# Reading an antibody interface against an L1-like Ig domain

The starting design is an antibody Fv that sits across strands and loops of an Ig-like C2-type domain from human neural cell adhesion molecule L1-like protein. All structures and binding outcomes here are computational predictions, plausible but not measured.

Target: PSVPKFPKEKIDPLEVEEGDPIVLPCNPPKGLPPLHIYWMNIELEHIEQDERVYMSQKGDLYFANVEEKDSRNDYCCFAAFPRLRTIVQKMPMKLT

Starting design: VH: QVQLQESGPGLVKPSETLSLTCTVSGFFIGADIWHWVRQAPGKGLEWLGVIWEAERTSYNTPFTSRLTISVDTSKNQFSLKLSSVTAADTAVYYCARQDSSYFDHWGQGTLVTVSS VL: EIVLTQSPDFQSVTPKEKVTITCRASQSVSKYLHWYQQKPDQSPKLLIKHATTLESGIPSRFSGSGSGTDFTLTINSLEAEDAATYYCQQGRKLPVTFGQGTKLEIK

Co-folded model of the target and the binder:
Amino acid sequence: PSVPKFPKEKIDPLEVEEGDPIVLPCNPPKGLPPLHIYWMNIELEHIEQDERVYMSQKGDLYFANVEEKDSRNDYCCFAAFPRLRTIVQKMPMKLT
Amino acid sequence: QVQLQESGPGLVKPSETLSLTCTVSGFFIGADIWHWVRQAPGKGLEWLGVIWEAERTSYNTPFTSRLTISVDTSKNQFSLKLSSVTAADTAVYYCARQDSSYFDHWGQGTLVTVSS
Amino acid sequence: EIVLTQSPDFQSVTPKEKVTITCRASQSVSKYLHWYQQKPDQSPKLLIKHATTLESGIPSRFSGSGSGTDFTLTINSLEAEDAATYYCQQGRKLPVTFGQGTKLEIK
């Protein structure tokens, strides 16, 4: 069977006003369960999670109310498939 | 079934380039995050650098001018080149895979001795 | 660079006793602190990930606690095979850093 992959196309910036909510979707590829999802920036630093910024059960990154500091161009979703012994990275997402 | 195996010369002369290869089985190398770590005899673990997305690298500060990490996806291998070595570079060199932020798989390690 | 300082550097312990090793980070690493066991002439072996989660196949006598800057590895009822050097590792930020190590020996 083929290795799970994310689409390679560039993702349009997600625009949001300060104070509004937004969701960064992961939409992980299909693969052999179990699936572990985590979010890092392009420098391999995990995105800090708290009551305001958190990952949902299906892997999407939720911002309850966006702050100026959340504006960056390198949010990356990673989908790990332990049984397939692979981890795949989604193309970076930009939040403005 | 998952294995990382370091290979390369065990003896390197001072001022020359130390070159090692990590052969990966049971994983698809192009998607994962791969590290080199070394350990001088009797000393602690020292992180050298990482490569991910087959091309992005980050090196520990003391090594930025001497270290190159690269991937050959057709051979499912990643490599380390450390130039201008001295006796201080004598160590066991490990390759490792990152999951999340920890190393879930390590090679067996290979001793490289820098000596005339 | 995030410095990890372990305590103690060395400890000689009696079997069946409780052992506590601490790791202090120079700045917060959140939960991204991990523990490894290394026996002579072997590769490091992952014990605890994300400060508190036991890796599959690791005996339940090992446990981890802490968050932020102060972390503890605990071995309840030490066994002879636990004689090894233990390292903490942070993965919060590059460069990846390790503690200096804690060597445990059996009395």

Numbering is sequential along each chain and follows no antibody scheme. The VH N-terminus, CDR-H1 and CDR-H3 cover target R85 and I87. VH I33, V50 and W52 join VL L94 around target L44, while VL Y32 meets target H46 and VL R92 forms a salt bridge with target E48.

Each variant is compared with the baseline, the best design up to that point.

## 1. VH D99Y/VL R92D

What happens when both CDR3 loops change charge? The variant scores far below the baseline. VH D99 rests against target I87, and aspartate at VL 92 might repel target E48. The variant cannot be placed reliably, so neither swap can be singled out.

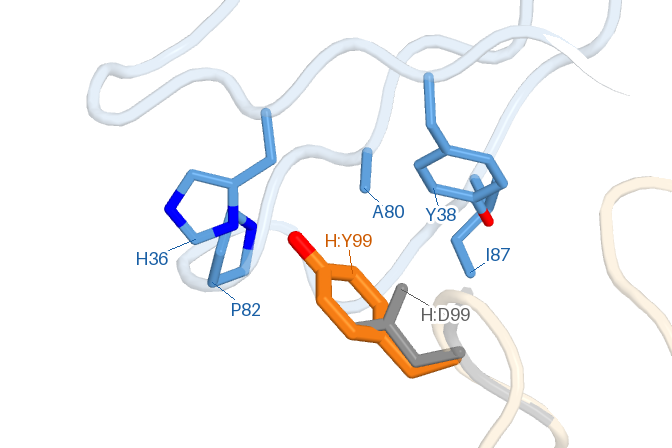
VH D99Y overlaid on the baseline pose near target H36, Y38, A80, P82 and I87, with the old side chain gray, the new one orange and target residues blue. The close-ups each come from a single predicted structure, whose polar contacts are dashed; the text goes by what most predictions agree on, which may be fewer bonds.

## 2. VH R56F

How does a ring compare with arginine in CDR-H2? It is predicted to be tolerated, and the baseline stays. Arginine lies against target I42, whereas phenylalanine only grazes it. VH D32 gains a backbone hydrogen bond with target I87 as VH E53 loses its bond to target Q89, perhaps an even trade.

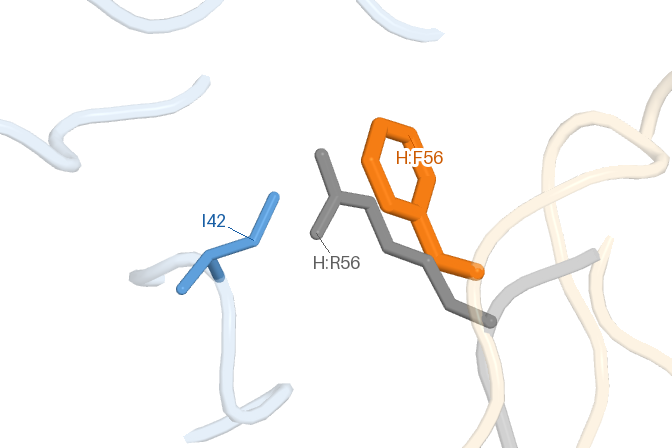
VH R56F beside target I42.

## 3. VH G26D/VL R92Y

What about an acid in CDR-H1 and tyrosine in CDR-L3? This pair is predicted to bind worse. VH G26 has no steady target contact, and tyrosine cannot keep the salt bridge to target E48. With the new pose uncertain, the cause stays open.

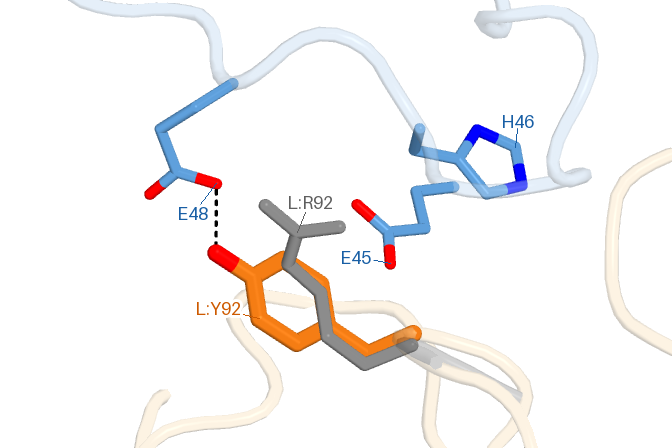
VL R92Y near target E45, H46 and E48.

## 4. VH I33W/W52M

Can the tryptophan move from CDR-H2 to CDR-H1? The move is predicted to be severely damaging. Both original residues press against target L44, and VH W52 also meets target I42. Redistributing their bulk may spoil that fit, though no dependable pose confirms it.

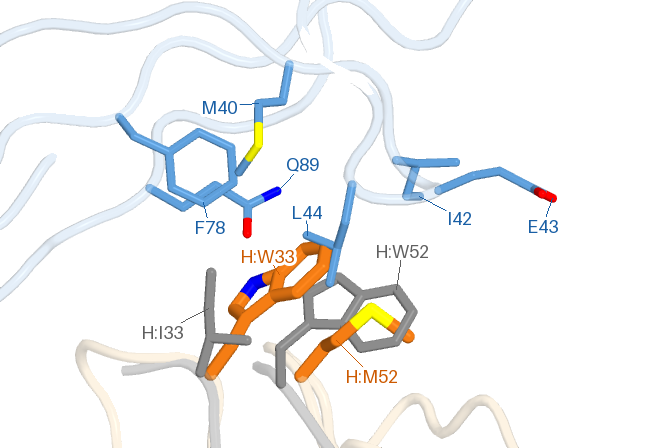
VH I33W/W52M overlaid on the baseline pose among target M40, I42, E43, L44, F78 and Q89.

## 5. VH D32A/R56F

What if alanine in CDR-H1 accompanies the earlier phenylalanine? The variant comes out behind in the prediction, with its placement unresolved. Since VH R56F alone is tolerated, suspicion falls on VH D32A, which removes a side chain that hydrogen-bonds to the target I87 backbone.

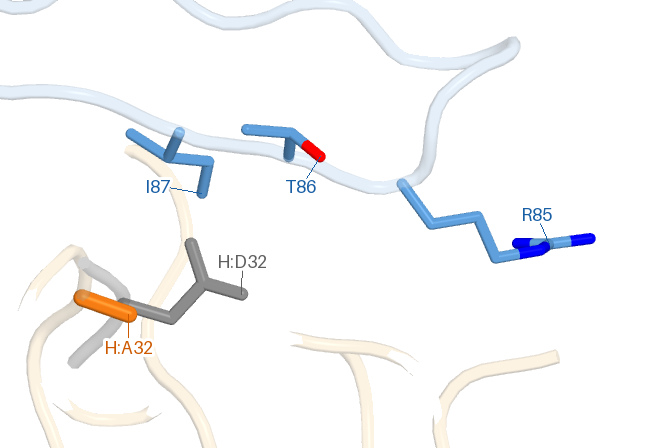
VH D32A beside target R85, T86 and I87.

## 6. VL R92G/L94A

What does trimming CDR-L3 do? It is predicted to boost binding, and both swaps enter the baseline. VL G92 gives up the salt bridge and only brushes target E45 and H46. VL 94 shifts its contact from target L44 to E45, which its backbone now hydrogen-bonds, and VH D32 gains a backbone bond with target I87. Smaller side chains may let the loop settle more comfortably.

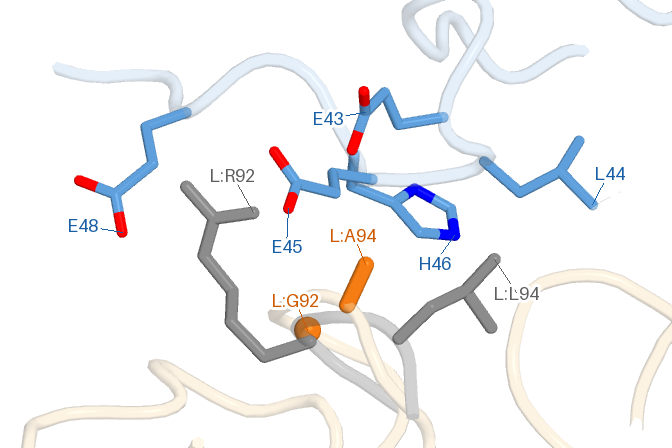
VL R92G/L94A near target E43, L44, E45, H46 and E48.

## 7. VH I33Y/VL Y32M

How does adding a ring to VH and removing one from VL fare? It scores far below the baseline and yields no trustworthy pose. VH I33 nestles against target L44 and F78, where tyrosine may be too bulky. Methionine, meanwhile, is a poor substitute for the hydrogen bond from VL Y32 to target H46.

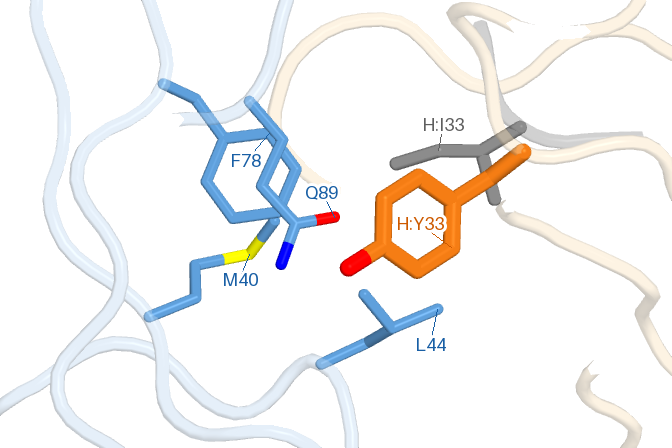
VH I33Y overlaid on the baseline pose near target M40, L44, F78 and Q89.

## 8. VH R97H/VL Y32L

Can histidine and leucine stand in here? Together they are predicted to diminish binding sharply. In the baseline, VH R97 touches target I87 and VL Y32 engages target H46. The new contacts are uncertain, and although losing VL Y32 again accompanies a large drop, that loss is not tested alone.

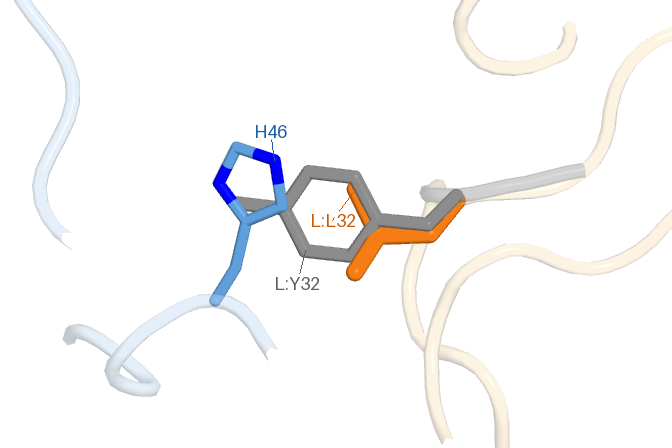
VL Y32L overlaid on the baseline pose beside target H46.

## 9. VL G92R

What if arginine returns by itself? The variant is predicted to bind far worse. Glycine hardly reaches target E45 and H46, and the arginine variant has no reliable placement, so contacts do not explain the drop. Glycine's small size or backbone freedom may be what counts, at least alongside VL A94.

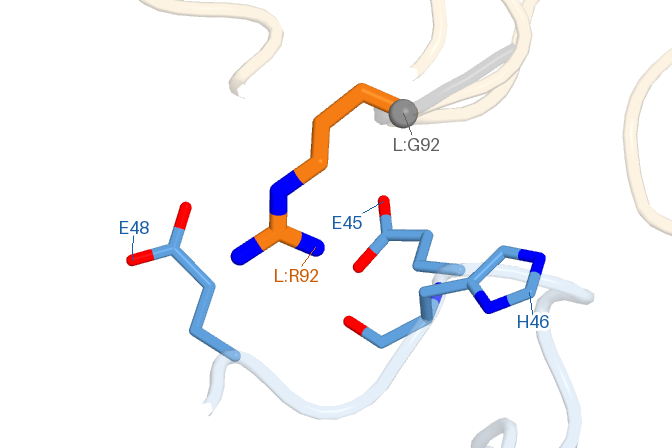
VL G92R overlaid on the baseline pose near target E45, H46 and E48.

## 10. VH D32N/VL A94L

How does an amide in CDR-H1 combine with leucine restored in CDR-L3? The pair comes out ahead in the prediction and becomes the baseline. VH N32 hydrogen-bonds to the backbone of target R85 instead of I87, VH A31 takes over the backbone pairing with target I87, and VH F28 reaches target V3. VL L94 loses the bond to target E45 and only skims target E43 and L44. The rearranged CDR-H1 may help, but neither swap is isolated.

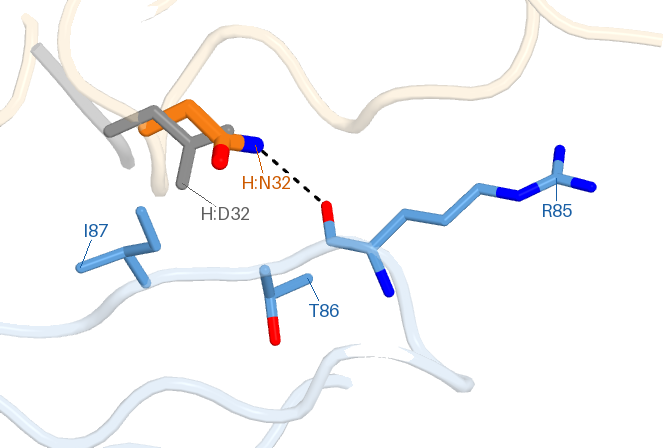
VH D32N beside target R85, T86 and I87.

## 11. VH W52Y/S101D

What do more polar side chains bring to CDR-H2 and CDR-H3? They score below the baseline. VH Y52 keeps target L44 and bonds to the target I42 backbone, but loses tryptophan's contact with target F78. VH D101 bonds to target H46, which serine scarcely reaches. However, VH D99 and S100 lose bonds to target Y38 and H46 respectively, and the losses may outweigh the gains.

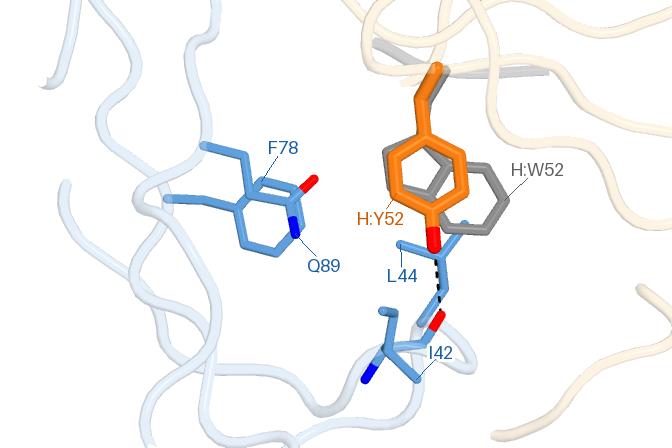
VH W52Y among target I42, L44, F78 and Q89.

## 12. VH A31L

Does a larger side chain suit this spot in CDR-H1? Leucine is predicted to be damaging. Like alanine, it touches target T86 and pairs its backbone with target I87, while VH S100 gains contact with target Y38. These contacts do not account for the decline.

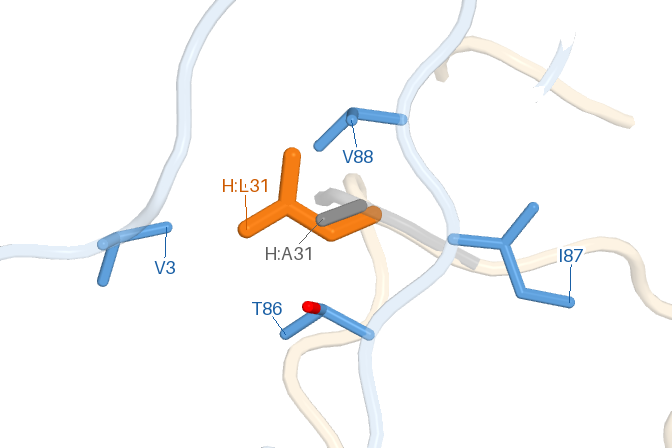
VH A31L near target V3, T86, I87 and V88.

## 13. VH F27L/A31L

And with another leucine in the same loop? The prediction puts this variant far behind the baseline, without a clear pose. The drop exceeds that of VH A31L alone, suggesting that the VH F27 ring is useful against target R85, as aromatic rings often are against arginine.

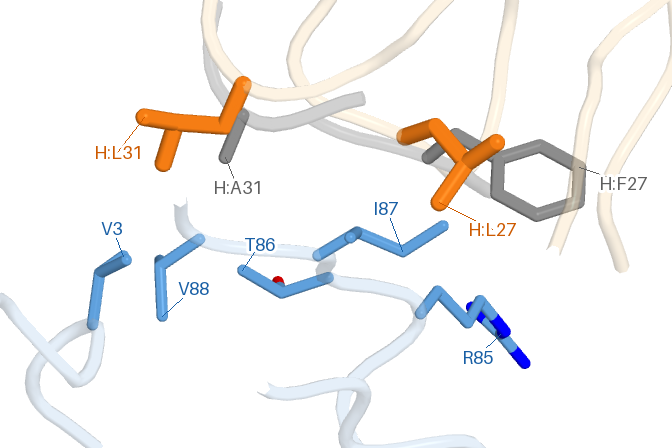
VH F27L/A31L near target V3, R85, T86, I87 and V88.

## 14. VH W52N

Can a small amide replace tryptophan? The swap is predicted to diminish binding greatly. Asparagine preserves a hydrogen bond to target Q89 but no longer reaches target L44 or F78. Leaving that hydrophobic patch less covered is the likely cost.

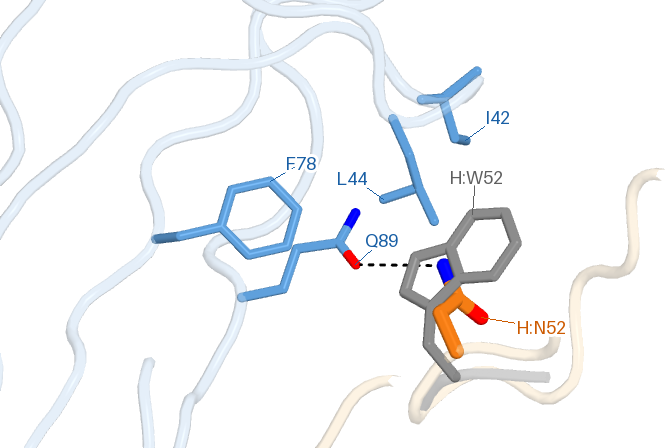
VH W52N among target I42, L44, F78 and Q89.

## 15. VH G26E/VL G91H

What happens when these glycines acquire side chains? The variant scores about level, so the baseline stands. VH E26 adds a salt bridge to its backbone bond with target R85, and VL H91 turns a glancing contact with target L44 into packing and a hydrogen bond. VH V2 loses touch with target R85, possibly offsetting the additions.

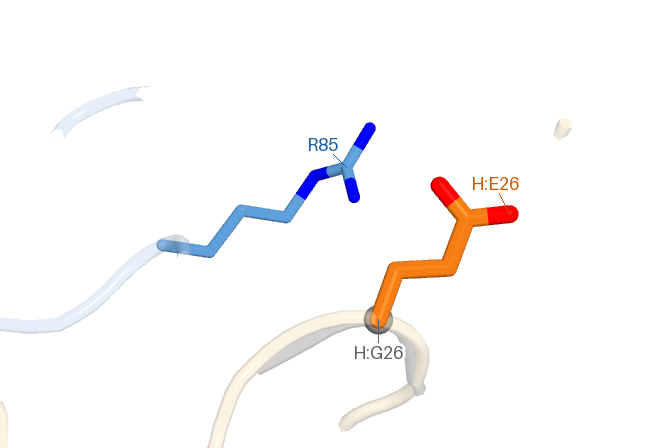
VH G26E beside target R85.

## 16. VH E53S

Does this CDR-H2 position need an acid? Serine is predicted to be tolerated, though it is not carried forward. Glutamate lies along target Q89 and bonds to its backbone. Serine still hydrogen-bonds to that residue, which may be enough.

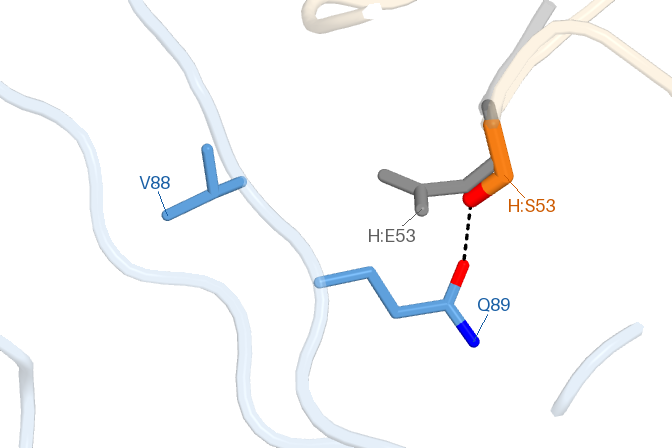
VH E53S beside target V88 and Q89.

## 17. VH W52R

How does arginine fare in tryptophan's place? It is predicted to be advantageous and joins the baseline. VH R52 gives up target F78 and Q89, but stays against target L44 and hydrogen-bonds to the target I42 backbone. VH E53 also gains a salt bridge with target K8. A long stem with a polar tip seems to suit this site, although tyrosine makes similar contacts and falls behind when paired with VH S101D.

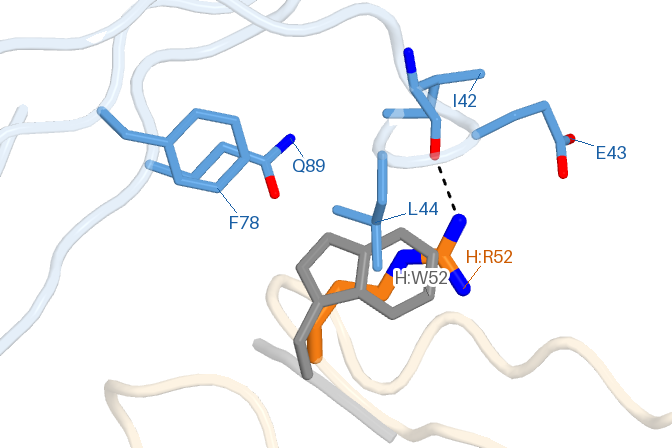
VH W52R among target I42, E43, L44, F78 and Q89.

## What this target wants from a binder

Variant 17 is the best overall, differing from the start by VH D32N/W52R and VL R92G. It is predicted to bind far better than the starting design, with moderate confidence in its modelled interface.

Final design: VH: QVQLQESGPGLVKPSETLSLTCTVSGFFIGANIWHWVRQAPGKGLEWLGVIREAERTSYNTPFTSRLTISVDTSKNQFSLKLSSVTAADTAVYYCARQDSSYFDHWGQGTLVTVSS VL: EIVLTQSPDFQSVTPKEKVTITCRASQSVSKYLHWYQQKPDQSPKLLIKHATTLESGIPSRFSGSGSGTDFTLTINSLEAEDAATYYCQQGGKLPVTFGQGTKLEIK

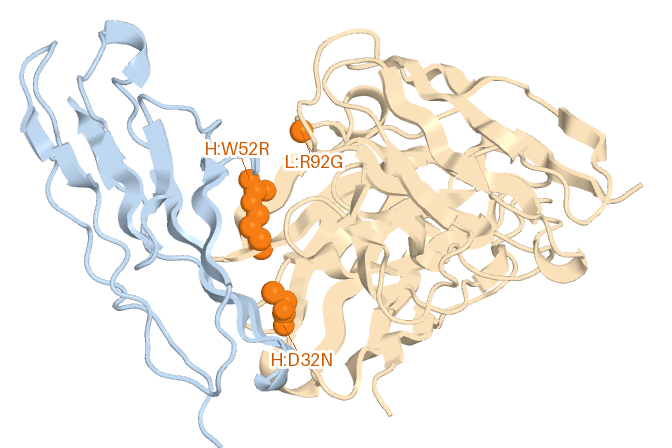
The final complex, with the target pale blue, the binder pale orange and side chains that differ from the start as orange spheres.

The predictions favor covering target L44 with VH I33, V50 and a long side chain at VH 52, preferably arginine. Along target R85 to I87, they favor an aromatic VH 27, a small VH 31 and a hydrogen-bonding VH 32. The best design also keeps polar VH D99 and S100 and aromatic VL Y32 around target Y38 and H46, with glycine at VL 92. Several of these preferences rest on paired swaps and remain tentative.

VH 53 and 56 appear more forgiving. The predictions argue against asparagine at VH 52, leucine at VH 31 and arginine at VL 92, and less directly against large rings at VH 33 or losing VL Y32. Overall, they favor side chains whose size fits the site, and an extra salt bridge does not by itself promise a gain.